User: The target is a DUF3888 domain-containing protein from Paenibacillus.

Target sequence: MHCTATLSPKISDAITGYYGEPRLYGLYDAEILNIDRLFEGSFYFRVKVLVKTFVGAHNPPYGNEIITLSVSALGVSVDHFEHRKG

Starting nanobody, numbered sequentially along the chain: QVQLVESGGGLVQAGGSLRLSCAASGNISHNAFWGWYRQTPGSQRELVATILRGSTAGAGNTNYVDSVKGRFTISGDNAKNTVYLQMSSLKPEDTAVYYCNLIQLIVTDLELYSYWGQGTQVTVSS

Predicted complex (target, then binder):
Amino acid sequence: MHCTATLSPKISDAITGYYGEPRLYGLYDAEILNIDRLFEGSFYFRVKVLVKTFVGAHNPPYGNEIITLSVSALGVSVDHFEHRKG
Amino acid sequence: QVQLVESGGGLVQAGGSLRLSCAASGNISHNAFWGWYRQTPGSQRELVATILRGSTAGAGNTNYVDSVKGRFTISGDNAKNTVYLQMSSLKPEDTAVYYCNLIQLIVTDLELYSYWGQGTQVTVSS
């Protein structure tokens, strides 16, 4: 049996919160930068993910968004958001 | 759908070596975080080693619990969807069931999945 959590709603909300408007990002470009398991043998993690944002059809301005999330079977929350110029 | 199968466990004398393998069946994301854990009866499952494999990270980032550092090495073979744990200088306290864990990010909705193998017994006699 496996456990799952969907990160994209929280990631999208965080990006919109930063920019004041929605931005597009490439799902296939998303990368895990780090995972810390908070309890051994559980589905409870702190995950750092990089996504690359753009407007329109991959148009500038570009952004590299580093989002730290707490992930459990009960839910996903954003712990930290860091923008870097793309 | 992913299944993990560990192999390579067994009985070995102290000071000996074993190589554990964890092979994944199914589709594996390029964003994969692999781990080896171990557990003795009555205790919590303990982290042993991890390796993060991603398109930006190059060869991968490894981490080890202090008690195995210098003795165990985690490595991977992306072409075979397999990670390994090379265990050297084995001690009786390394006796445990060793489990493989995979955490991956699936791109359709950025879903994070965690999978566990069935475990393989390692017994180190003095």

Advisor: All structures and outcomes here are computed predictions, not laboratory measurements.

User: What does E111V do to the nanobody?

Advisor: Glu111, in CDR3, rests against target Thr6. With valine there, predicted affinity rises, and this variant becomes the parent. Val111 touches both Thr4 and Thr6 of the target, although binder Leu112 loses a hydrogen bond to Thr4. A β-branched side chain probably suits this stretch, which pairs with a target strand.

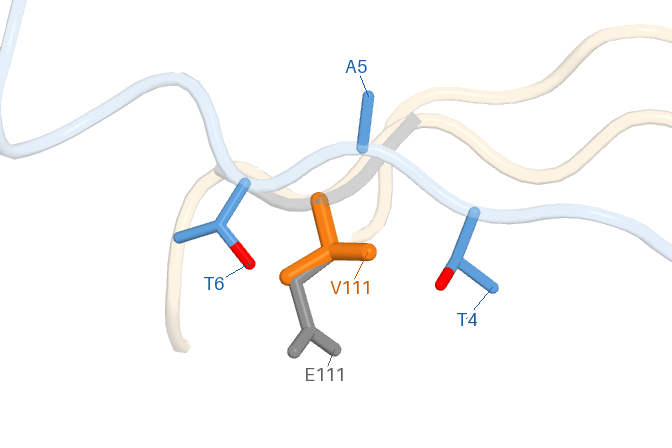
E111V beside target Thr4, Ala5 and Thr6, with the old side chain gray, the new one orange and target residues blue. Throughout, dashed lines are the polar contacts of just the one model drawn; a bond that most other predictions lack is treated as absent in the text.

User: What about F33I, in CDR1?

Advisor: Phe33 lies against target Ile35. The variant is a far poorer predicted binder than the parent. Ile33 still reaches Ile35, but binder Leu52 loses target Ile32 and Leu33, suggesting that the ring also supports the neighboring CDR2 contacts.

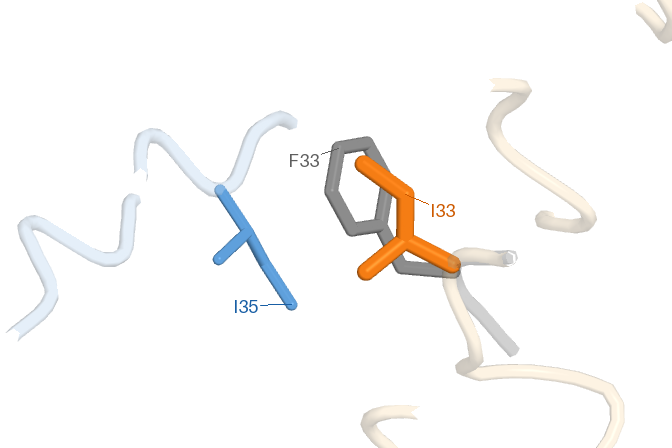
F33I next to target Ile35.

User: How does I103A compare?

Advisor: Ile103, in CDR3, touches target Ile35 and Phe45. Predicted affinity is about the same, so the parent stays. Ala103 keeps only Phe45, and some nearby hydrophobic contacts shift or disappear. The full bulk of isoleucine seems dispensable here.

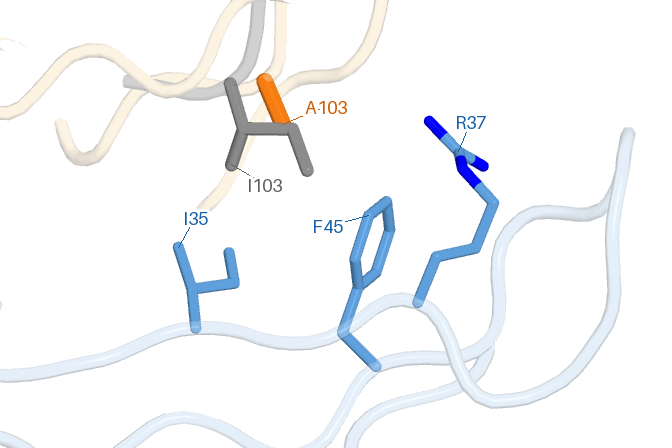
I103A with target Ile35, Arg37 and Phe45.

User: And T56K, in CDR2?

Advisor: Thr56 has no consistent contact with the target in this parent. The modelled interaction is essentially unchanged, and threonine is retained. Lys56 finds no lasting partner either, which may be why the added charge matters little.

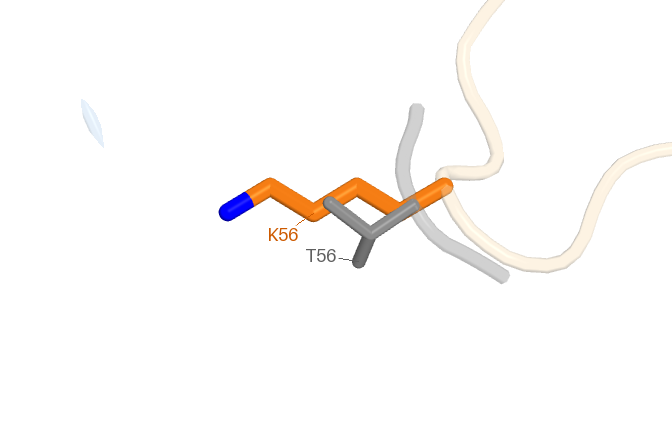
T56K, with no target residue close enough to draw.

User: What happens with L112F?

Advisor: Leu112, in CDR3, pairs its backbone with target Ala5 and sits among target Leu7, Phe45 and Val47. Predicted affinity falls, so leucine stays. Phe112 keeps those interactions and also presses against target Ala5, Ile35, Phe43 and Val71. The contacts alone do not explain the decline, though the larger ring may crowd this hydrophobic pocket.

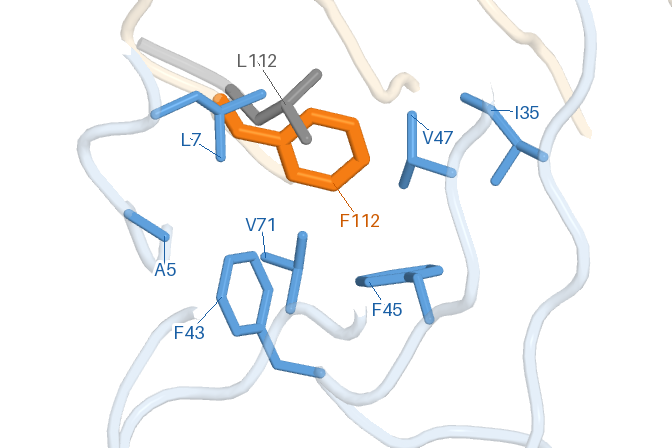
L112F among target Ala5, Leu7, Ile35, Phe43, Phe45, Val47 and Val71.

User: How does T108E fare?

Advisor: Thr108, in CDR3, leans on target Tyr28. The variant is about as likely to bind as the parent, by the model, and is not adopted. Glu108 touches the same tyrosine, while binder Leu52 loses target Leu33. Threonine's particular shape appears unimportant here.

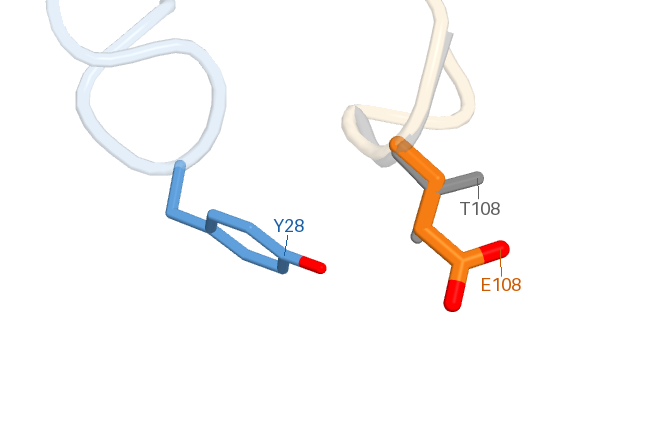
T108E beside target Tyr28.

User: What about N31H + V107L + D109T together?

Advisor: Asn31, in CDR1, touches target Glu31 and Ile32 and hydrogen-bonds to the latter's backbone. In CDR3, Val107 meets target Tyr28, and the Asp109 backbone bonds to target Ser8. This combination is expected to be a much weaker binder and is dropped. The model cannot place it reliably on the target, so there are no contacts to show which substitution is responsible.

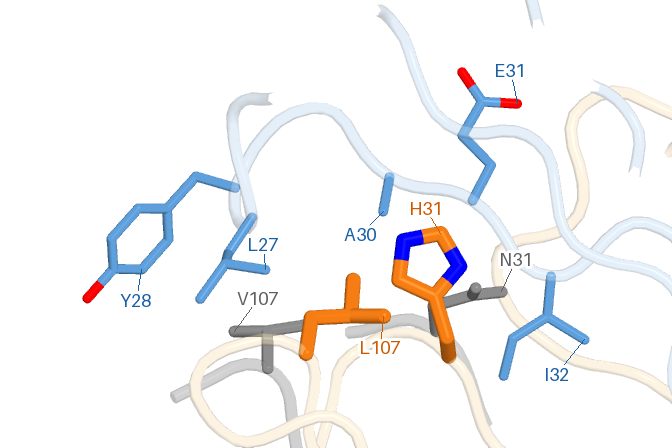
N31H + V107L with target Leu27, Tyr28, Ala30, Glu31 and Ile32.

User: And N31H alone?

Advisor: This replaces only the asparagine bonded to the backbone of target Ile32. The modelled interaction gets weaker, and Asn31 stays. His31 still touches target Glu31 and Ile32 but lacks the hydrogen bond, a plausible cause. Binder Leu112 and Tyr113 also lose target Phe45 and His2, respectively. The decline is smaller than with all three substitutions, so V107L, D109T or both probably added to that one.

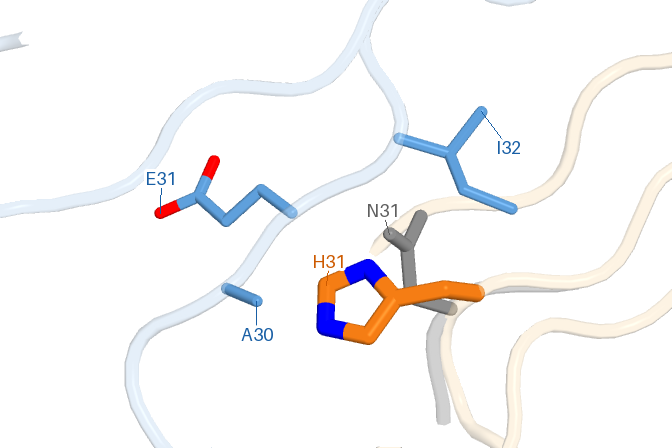
N31H near target Ala30, Glu31 and Ile32.

User: What comes of F33L + I103L + L110I?

Advisor: Binder Phe33 and Ile103 share target Ile35, and Ile103 also meets target Phe45. Leu110, in CDR3, pairs its backbone with target Leu7 and touches target Ser8 and Leu27. Predicted affinity falls sharply, leaving the parent in place. No dependable bound arrangement emerges. All three side chains remain hydrophobic, so shape probably matters, though their effects cannot be separated.

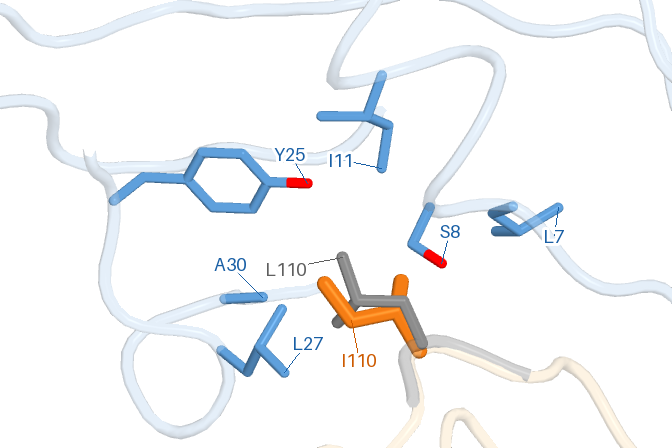
L110I with target Leu7, Ser8, Ile11, Tyr25, Leu27 and Ala30.

User: What does T108G + Y113E do?

Advisor: Both sit in CDR3, Thr108 against target Tyr28 and Tyr113 against target His2 and Thr4. The modelled interaction gets stronger, and both substitutions join E111V in the parent. Gly108 forms a backbone-to-backbone hydrogen bond with target Leu27. Glu113 keeps only Thr4, and binder Leu112 loses target Val47. Glycine's flexibility may let the loop make the new bond, but neither substitution is tested alone.

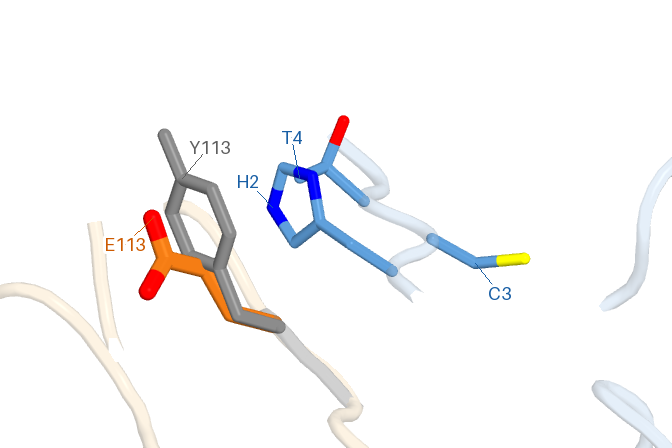
Y113E alongside target His2, Cys3 and Thr4.

User: How does N31D + F33V compare with that parent?

Advisor: In CDR1, Asn31 engages target Glu31 and Ile32, and Phe33 covers target Ile35. By the model, this variant is far less likely to bind, and it is set aside. Asp31 touches Ile32 without the hydrogen bond, and Val33 has no stable contact. In CDR2, Leu52 loses target Ile32 and Leu33, and Thr56 loses a bond it makes to target Glu31 in this parent. Aspartate may be repelled by that glutamate, while valine may be too small to replace the ring.

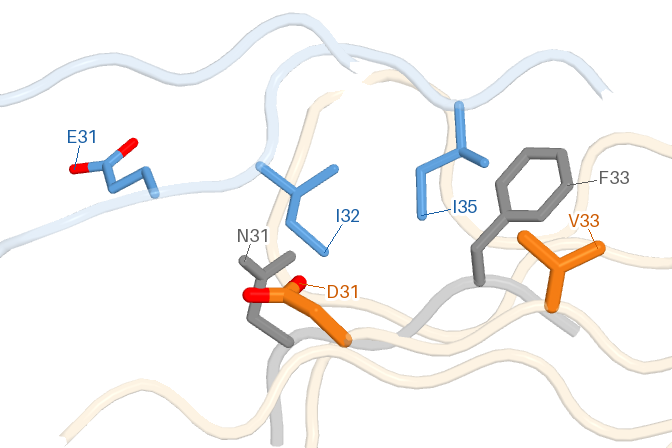
N31D + F33V with target Glu31, Ile32 and Ile35.

User: And N31L + L52M?

Advisor: Binder Asn31 bonds to the backbone of target Ile32, while Leu52, in CDR2, lies against that residue and target Leu33. The result is a much poorer predicted binder, so neither is kept. Leu31 touches Ile32, but its side chain cannot hydrogen-bond, and Met52 makes no consistent contact. CDR3 also loses interactions, including the bond from Gly108 to target Leu27, so the disturbance seems to spread.

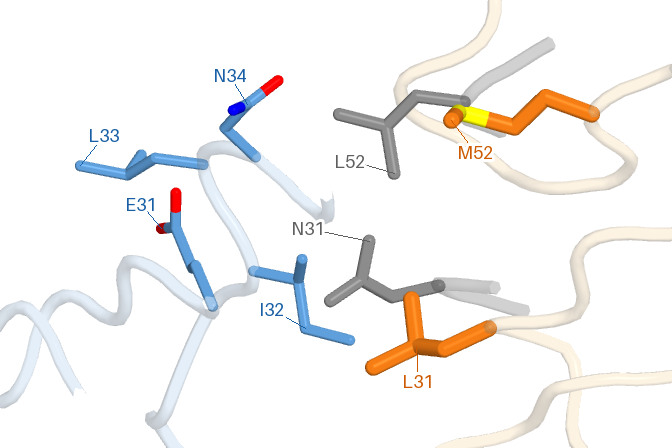
N31L + L52M beside target Glu31, Ile32, Leu33 and Asn34.

User: What about N31R + S114P?

Advisor: Besides Asn31 and its bond to target Ile32, this changes Ser114 in CDR3, which pairs with the backbone of target Cys3 and touches target Phe43. The modelled interaction gets far weaker, and the parent stands. The complex is too uncertain to read contacts from. Proline lacks a backbone NH and could interrupt strand pairing, while arginine may be too long for asparagine's role.

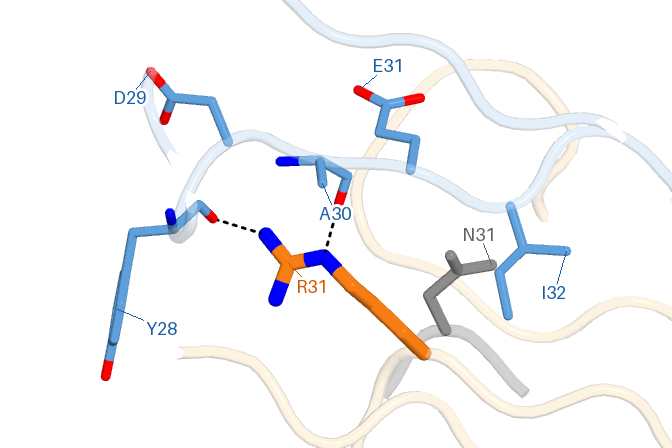
N31R near target Tyr28, Asp29, Ala30, Glu31 and Ile32.

User: How does F33I behave in the current parent?

Advisor: Phe33 still rests on target Ile35. Predicted affinity again falls steeply, and phenylalanine stays. Ile33 keeps that contact, but binder Leu52 again parts from target Ile32 and Leu33, and binder Leu105 loses target Ala30. The repeat supports the idea that the ring helps organize its neighbors.

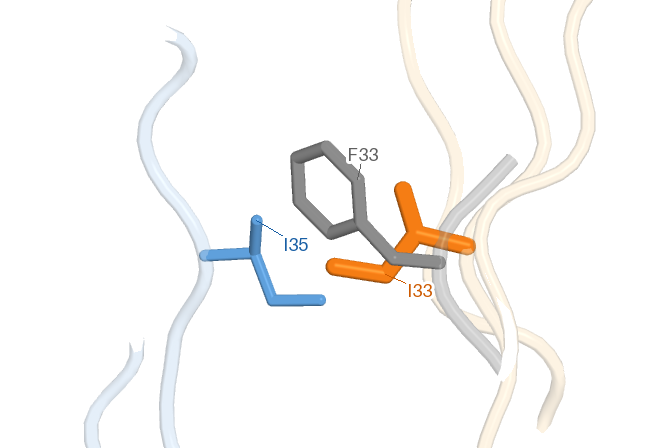
F33I with target Ile35.

User: What happens with S55I + L105Q + L110I?

Advisor: Ser55, in CDR2, hydrogen-bonds to target Glu31 and the Ile32 backbone. In CDR3, Leu105 lies across target Ala30, Glu31 and Ile32, and Leu110 meets target Leu7, Ser8 and Leu27. The variant is expected to be a far weaker binder and is discarded. Without a trustworthy placement, the cause is uncertain: it could be the lost hydroxyl, a polar group replacing Leu105, or altered branching at 110.

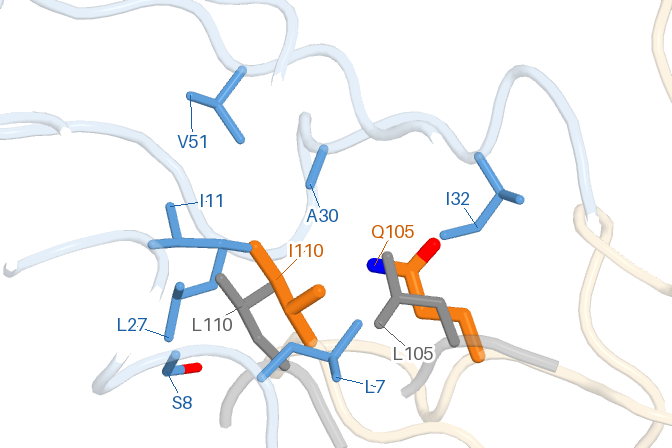
L110I + L105Q among target Leu7, Ser8, Ile11, Leu27, Ala30, Ile32 and Val51.

User: How does A57L + D109L fare?

Advisor: Ala57, in CDR2, only grazes target Leu33, and the backbone of binder Asp109 bonds to target Ser8. This is a poorer predicted binder, so the parent remains. Leu57 settles against target Leu33 and Leu50, but Leu109 merely brushes Ser8, and binder Val111 loses target Thr4. The CDR3 losses may outweigh the added hydrophobic contact.

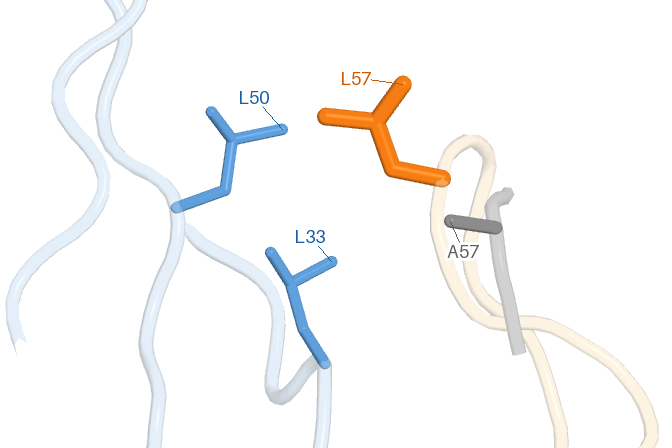
A57L beside target Leu33 and Leu50.

User: What about G54I + A57Y + S114E?

Advisor: In CDR2, Gly54 has no regular partner and Ala57 just reaches target Leu33. Binder Ser114 pairs with target Cys3 and touches target Phe43. Predicted affinity rises, and all three are carried forward. Glu114 keeps serine's interactions and adds a salt bridge to target Arg37, Tyr57 meets target Leu50, and Ile54 remains unengaged. Binder Leu105 trades target Ala30 for Leu7, while framework Arg45 and Trp116 lose target Gly41. The salt bridge and the tyrosine contact are plausible contributors, but neither is isolated.

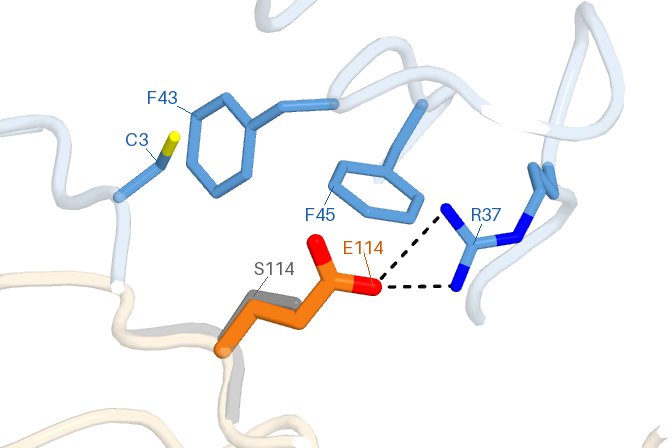
S114E with target Cys3, Arg37, Phe43 and Phe45.

User: Which design comes out best overall?

Advisor: The one carrying G54I + A57Y + T108G + E111V + Y113E + S114E. It is a far better predicted binder than the starting nanobody, with a confidently modelled interface.

Final sequence: QVQLVESGGGLVQAGGSLRLSCAASGNISHNAFWGWYRQTPGSQRELVATILRISTYGAGNTNYVDSVKGRFTISGDNAKNTVYLQMSSLKPEDTAVYYCNLIQLIVGDLVLEEYWGQGTQVTVSS

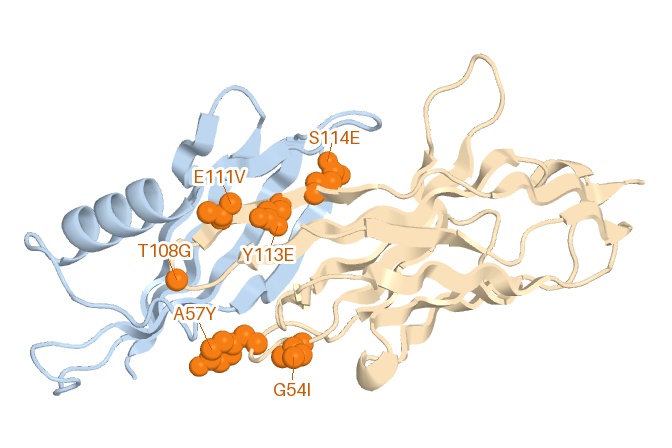
The whole final complex, with the target pale blue, the binder pale orange and side chains that differ from the start as orange spheres.

User: What does this target want from a binder?

Advisor: The predictions favor a CDR3 that runs along the target's N-terminal segment, with binder positions 110, 112 and 114 pairing through their backbones with target Leu7, Ala5 and Cys3. They favor valine over glutamate at 111, facing the target's threonines, and leucine over phenylalanine at 112. As parts of combinations, they also favor Gly108 bonded to target Leu27, Glu114 opposite target Arg37, and Tyr57 against target Leu50.

Along the target strand from Glu31 to Ile35, they favor keeping binder Asn31 for its hydrogen bond and the aromatic Phe33, with Leu52 and Leu105 supplying hydrophobic contact nearby. Binder positions 56 and 103 tolerate lysine and alanine, respectively.

The predictions argue against replacing Asn31 or putting a smaller aliphatic residue at 33. Proline at 114, glutamine at 105, isoleucine at 110 and replacements of Asp109 are also suspect, though seen only alongside other substitutions. Preserving hydrogen bonds to the target's backbone and matching side-chain shape appear to count for more than simply adding contacts.